Refining a minibinder against a YceI family protein

The binder covers a stretch of β-strands on a YceI family protein from Paracoccaceae, where hydrophobic side chains lie among polar and charged ones. It has 64 residues and meets this surface with two helices. Every structure and outcome described here is a prediction, and none rests on a binding measurement.

Target sequence: MIRAIPTILAFMAVPLAAYAEPQAYRIDTSHSQAVFSFNHHGFSQVSGILTGISGTILFDRDAPEASSVTAAIPLASLTTGHEDQDRDILSPDFLGAEKAPEVTFRSSSIEVVGIDRALIGGELSLNGITKQVVLDTVLRKDGVSMKGTPTLGLEATTTLLRSDFGAGRSAPDNSDMIEVRLSIEAAQAGQQ

Starting binder sequence: MEKTKAARILKVYLIMIPQMGPGFTEEKFQDAMEILRENGATEEELAELKEAYEESVRRAAAAQ

Backbone model:
């Protein structure tokens, strides 16, 4: 009779990687963008794009609420398609891009609220002011790119008030409320 | 100091509502109520969300 059962069940040392440590994903600046919009005097919604989004997502598939995000967006990437308007938006009266050339985000909490959906809370720094904001985020795809790299596709929405960031000092004809939609692609980094 | 998942989710929505102002629509409010119910929110927690939403609506109407 073989009595090796307890010894076999002692579990060989399982590598820490087998415990589903968070995997690092780097935001793909060429396939990630933020679209923002605001109301112009009630006549229209004016939209602009921010690009060059960089950052890291530490994604834990087995415990998504333990994941984290850091990101930065260069304000110099901003365009509404009209140069004079872009210059005004980037001016000290609004976003203050010369003093604070990047928008930054650092997550502090993730609450899963549905299949592939989470509320990501964190600190947004804009115009030298840091505020707590919430991103309503959807994981659109957790897959593999054509080059064989594990890749995430994410979409998120939020709304910001310019006055929260001291960006309302002008008496602008434009709404205080800015709607933001993020489209993010991130590829797994080679190491953790 | 453990907190229920419903309480954590409620706290997130209480941050979101003033941040979003009029962008926190009635559809988003109903979605949030359903999420809280699905996560076991108490009647007091649901009422707190409702009051925050109704206040946001009053503020938006006063700004018109």
């Amino acid at each position: 009779m073989i009595r090796a059962i307890p010894t076999i069940l002692a579990f060989m040392a399982v590598p820490l990687a087998a415990y589903a440590e968070p995997q690092a994903y780097r935001i793909d600046t060429s396939h990630s963008q933020a679209v923002f919009s605001f109301n112009h005097h009630g006549f229209s919604q004016v939209s602009g794009i921010l690009t060059g989004i960089s950052g890291t997502i530490l994604f834990d598939r087995d415990a998504p609420e333990a994941s984290s995000v850091t990101a930065a967006i260069p304000l110099a990437s901003l365009t509404t398609g009209h140069e004079d308007q872009d210059r005004d938006i980037l001016s000290p009266d609004f976003l203050g891009a010369e003093k604070a050339p990047e928008v930054t985000f650092r997550s502090s909490s993730i609450e899963v609220v549905g299949i592939d959906r989470a509320l990501i809370g964190g600190e947004l720094s804009l115009n030298g002011i840091t505020k707590q904001v919430v991103l309503d985020t959807v994981l659109r795809k957790d897959g593999v790119s054509m080059k064989g790299t594990p890749t995430l596709g994410l979409e998120a929405t939020t709304t910001l008030l310019r006055s929260d960031f001291g960006a309302g000092r002008s008496a602008p004809d434009n709404s205080d409320m800015i709607e933001v939609r993020l489209s993010i692609e991130a590829a797994q980094a080679g190491q953790q | 100091m453990e907190k229920t998942k419903a309480a954590r989710i409620l706290k997130v929505y209480l941050i979101m509502i003033p941040q979003m102002g009029p962008g926190f629509t009635e559809e988003k409010f109903q979605d949030a109520m359903e999420i809280l119910r699905e996560n076991g929110a108490t009647e007091e927690e649901l009422a707190e969300l409702k009051e925050a939403y109704e206040e946001s609506v009053r503020r938006a109407a006063a700004a018109q």

Each round mutates the running best, initially the starting binder, and is judged against it. Mutated positions always belong to the binder.

Round 1 changes E to F at position 26, in the second helix, where the glutamate makes no lasting contact with the target. Predicted binding is much stronger, and this design becomes the running best. F26 has no lasting contact either, so the interface does not explain the gain; an effect on the binder's own fold is one possibility.

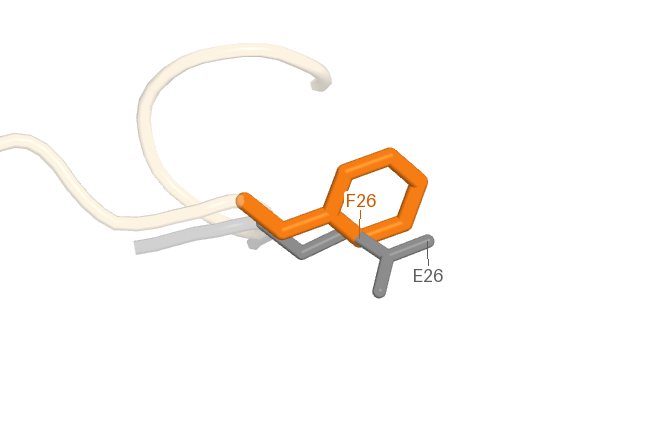
E to F at position 26, with no target residue near enough to draw; close-ups show old side chains in gray, new ones in orange and target residues in blue. Throughout, dashed lines are the polar contacts of just the one model drawn; the text follows the consensus of the predictions, so the two can differ.

Round 2 mutates I to M at position 9, a first-helix residue resting against the target's V113. The variant comes out far behind in the prediction and is dropped. It cannot be placed reliably on the target. Methionine is also hydrophobic, but its flexible, unbranched chain may fit here less snugly.

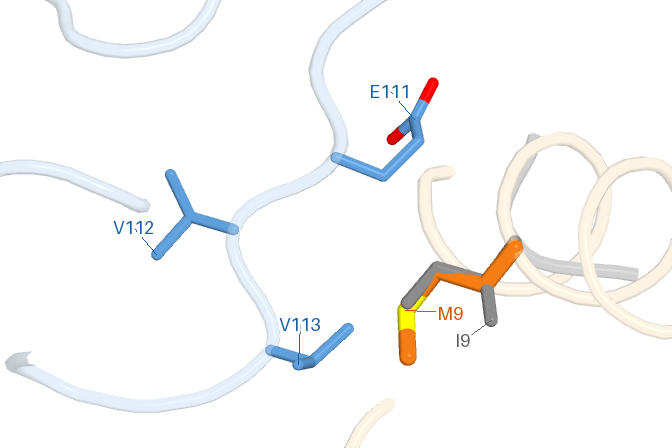
I to M at position 9, with target residues E111, V112 and V113.

Round 3 combines Y to I at position 13 with Q to L at position 19, both in the first helix. Y13 lies against the target's L119, while Q19 touches the target's V133 and hydrogen-bonds to T158 and the backbone of V134 and T159. The pair is expected to hurt badly, and no dependable pose emerges. Leucine's side chain cannot form those hydrogen bonds, though losing the aromatic ring may also matter.

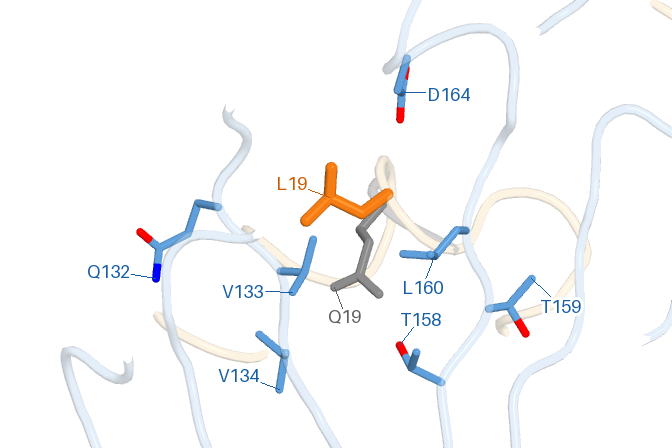
Q to L at position 19, laid onto the earlier design's pose, with target residues including V134, T158 and T159.

Round 4 again puts Q to L at position 19, now with M to D at position 20. Q19 supplies the hydrogen bonds just described, and M20 leans on the target's T159. Predicted binding is far weaker, with the binder's placement again uncertain. Suspicion falls on the shared leucine, but neither round tests it alone.

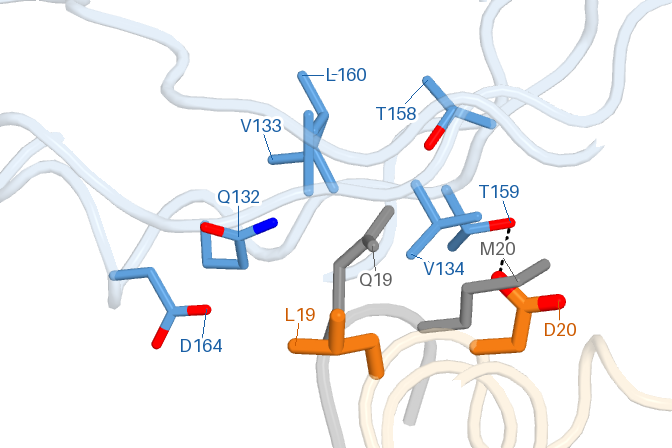
Q to L at position 19 and M to D at position 20, with target residues including V134, T158 and T159.

Round 5 makes K to H at position 5 and R to Y at position 8, in the first helix. K5 forms a salt bridge with the target's E65 and a hydrogen bond to the V112 backbone; R8 pairs with the target's E65 and E111. Together they are predicted to weaken binding sharply, and the model settles on no trustworthy arrangement. Removing positive charge opposite these glutamates is a likely cause.

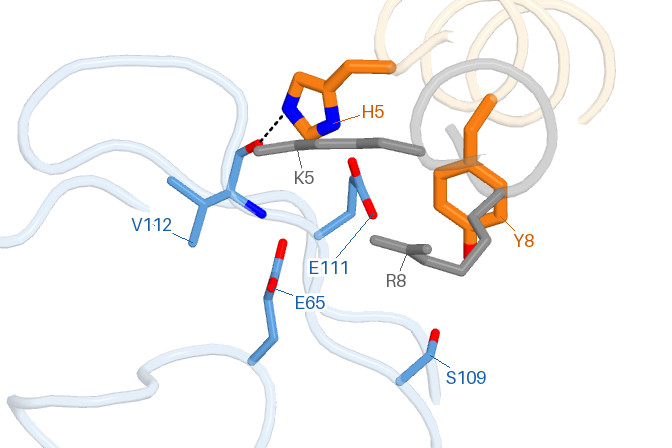
K to H at position 5 and R to Y at position 8, with target residues E65, S109, E111 and V112.

Round 6 brings I to V at position 15 and I to K at position 35. From the first helix, I15 contacts the target's Q132 and V134; from the second, I35 covers the target's V113. This design falls well behind in the prediction and lacks a convincing pose. A shorter side chain could loosen the packing, and a charge beside V113 could be costly, but their effects cannot be separated.

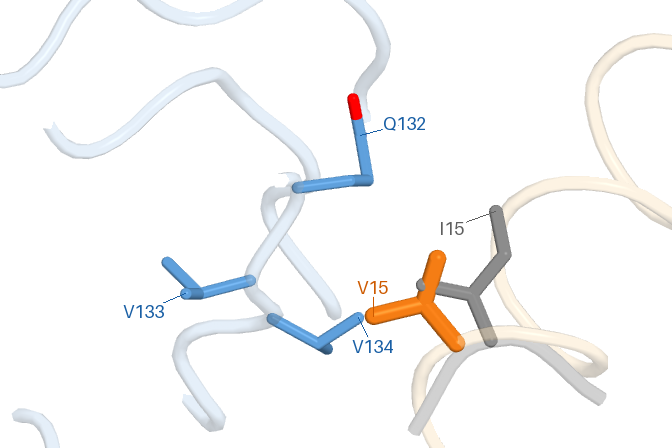
I to V at position 15, with target residues Q132, V133 and V134.

Round 7 tries G to L at position 23 and Q to K at position 30. G23, in the loop between the helices, only grazes the target's T159 and M177, and Q30, in the second helix, has no regular partner. Predicted binding weakens greatly. L23 reaches the target's M177 and E179, K30 stays out of steady contact, and the binder's M20 loses its hold on the target's T159. The loop may need glycine's backbone freedom.

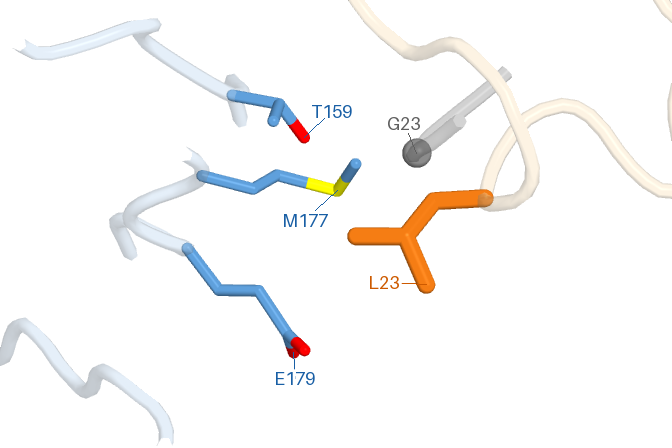
G to L at position 23, with target residues T159, M177 and E179.

Round 8 pairs R to K at position 8 with D to W at position 31, in the second helix. R8 bridges to the target's E65 and E111, and D31 to the target's R117, although it also sits near the like-charged D136. The mutations are expected to hurt considerably. K8 still lies against E111 and W31 against R117, but their salt bridges are gone. Packing apparently cannot replace charge pairing, and lysine may lack arginine's reach.

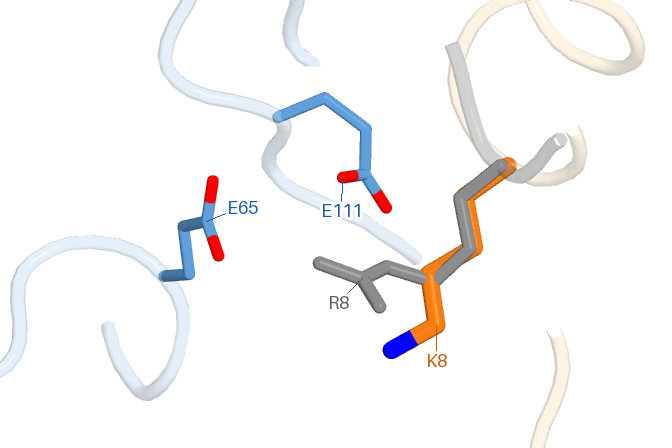
R to K at position 8, with target residues E65 and E111.

Round 9 makes a single mutation, Q to D at position 19, where glutamine hydrogen-bonds to the target's V134, T158 and T159. Binding is predicted to be much weaker. D19 merely brushes the target's Q132, L161 and D164, and the binder's I15 slips off the target's V134. The lost hydrogen bonds, and a negative charge near D164, probably account for this.

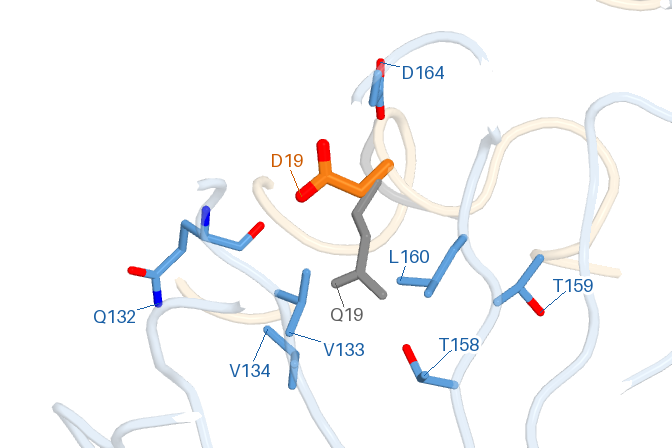
Q to D at position 19, with target residues including V134, T158, T159 and D164.

Round 10 combines V to G at position 12 with G to R at position 23. V12, in the first helix, sits on the target's L119 and V134, while G23 skims the target's T159 and M177. The result is far behind in the prediction. G12 hardly reaches V134, whereas R23 contacts M177 and gains a salt bridge with the target's E179. That gain seems outweighed by the emptied hydrophobic site, the loss of the loop glycine, or both.

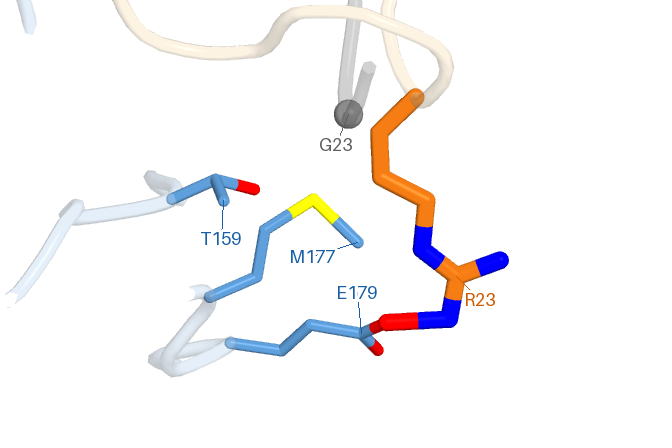
G to R at position 23, with target residues T159, M177 and E179.

Round 11 tests Q to E at position 19, where the glutamine packs against the target's V133 amid its hydrogen bonds. This mutation alone is predicted to weaken binding severely. E19 keeps only faint contact with the target's Q132, T159, L161 and D164. Since glutamate has nearly glutamine's shape, the site likely needs a neutral amide able to donate hydrogen bonds, which leucine and aspartate also lack.

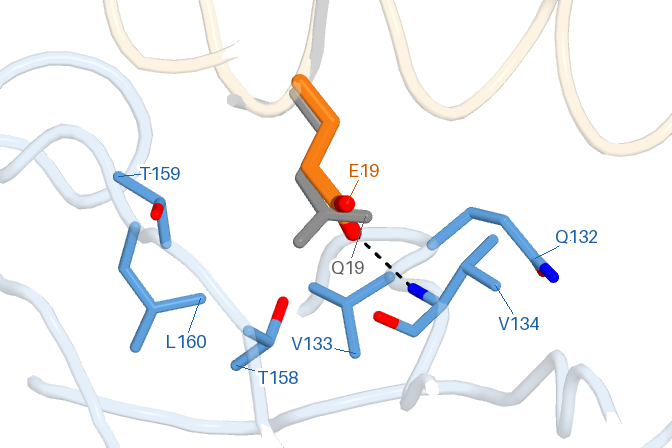
Q to E at position 19, with target residues including V134, T158 and T159.

Round 12 introduces V to I at position 12 and M to Q at position 20. V12 rests on the target's L119 and V134, and M20 on the target's T159. The variant comes out ahead in the prediction and becomes the running best. I12 keeps valine's partners and adds the target's E111, while Q20 still meets T159. Fuller packing at position 12 is a plausible reason, though the glutamine may contribute.

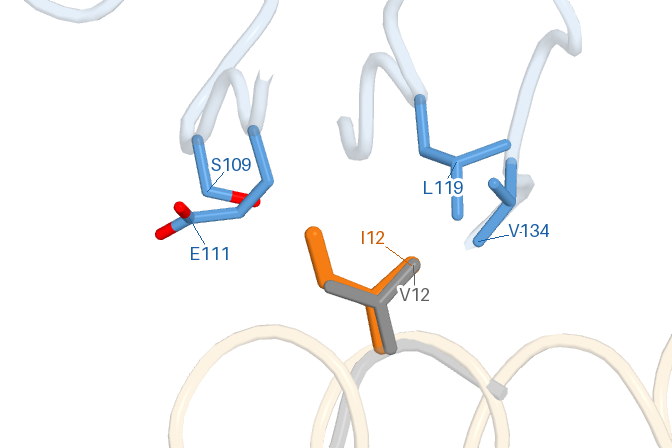
V to I at position 12, with target residues S109, E111, L119 and V134.

Round 13 applies K to E at position 3 and I to L at position 12. K3, ahead of the first helix, has no stable contact, and I12 touches the target's E111, L119 and V134. Predicted binding is stronger, so both mutations are carried forward. L12 has the same partners, E3 finds none, and the binder's Q19 now also packs against the target's L160. Leucine may suit the helix better, or glutamate may stabilize its start; the round does not tell them apart.

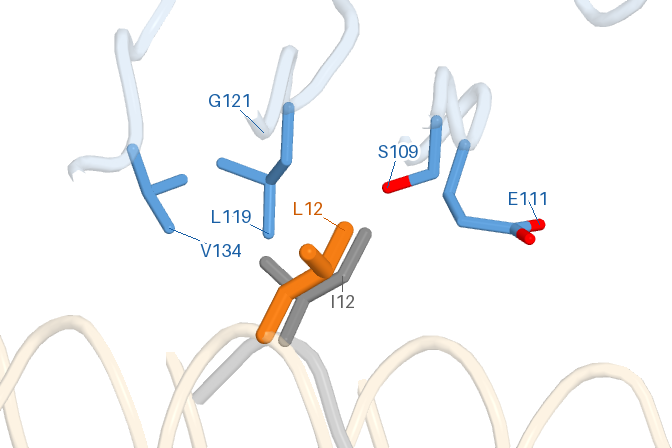
I to L at position 12, with target residues S109, E111, L119, G121 and V134.

Round 14 changes P to E at position 22, a loop residue lightly touching the target's L161 and M177. Predicted binding is about the same, and the running best stands. E22 just grazes M177, and the binder's Q19 loses its contact with the target's L160, which suggests that contact is not essential.

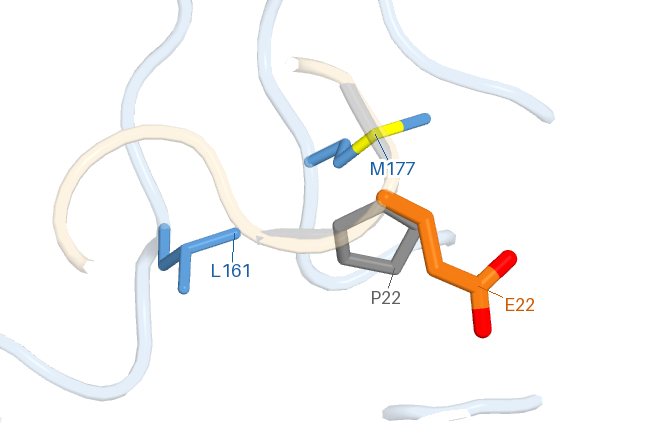
P to E at position 22, with target residues L161 and M177.

Round 15 tries P to S at position 22, where proline sits at the fringe of the target's L161 and M177. The variant comes out level in the prediction, so proline stays. S22 retains only a glancing contact with M177. This position probably contributes too little for either replacement to matter.

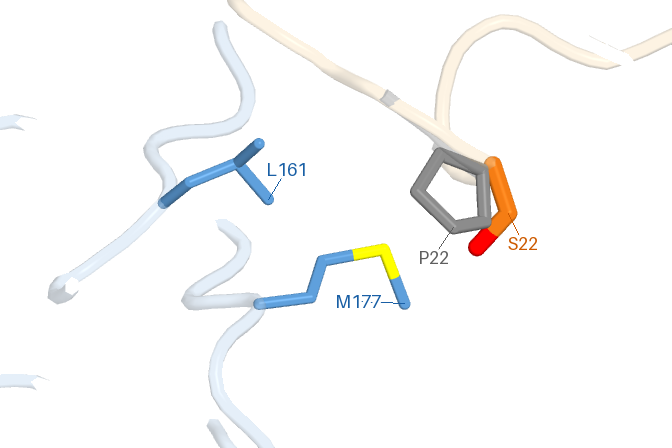
P to S at position 22, with target residues L161 and M177.

The best design overall comes from round 13 and is far ahead of the start in the prediction. It carries K to E at position 3, V to L at position 12, M to Q at position 20 and E to F at position 26.

Final binder sequence: MEETKAARILKLYLIMIPQQGPGFTFEKFQDAMEILRENGATEEELAELKEAYEESVRRAAAAQ

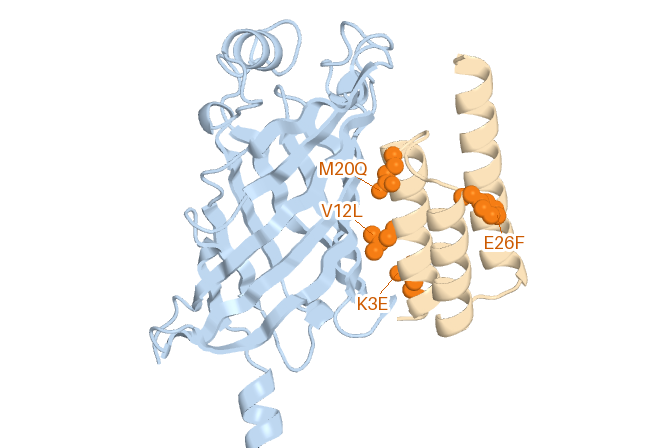
The final complex, with the target in pale blue, the binder in pale orange and the side chains that differ from the start as orange spheres.

Against this target, the predictions favor a hydrophobic helix face held between polar anchors. The binder's I9 and I35 cover the target's V113, and its L12, Y13, I15 and M16 spread over the target's L119 and V134. The preferred designs have leucine or isoleucine at position 12. Glutamine at position 19 hydrogen-bonds to the target's T158 and nearby backbone, while the binder's K5, R8 and D31 pair with the target's E65, E111 and R117, respectively. Phenylalanine at position 26 is favored for reasons the contacts leave open, and position 22 is tolerant.

The predictions argue most directly against an acid at position 19 and methionine at position 9. With less certainty, because those mutations come in pairs, they also disfavor shrinking the hydrophobic side chains, giving up the salt bridges, or replacing the loop glycine at position 23 with something bulky.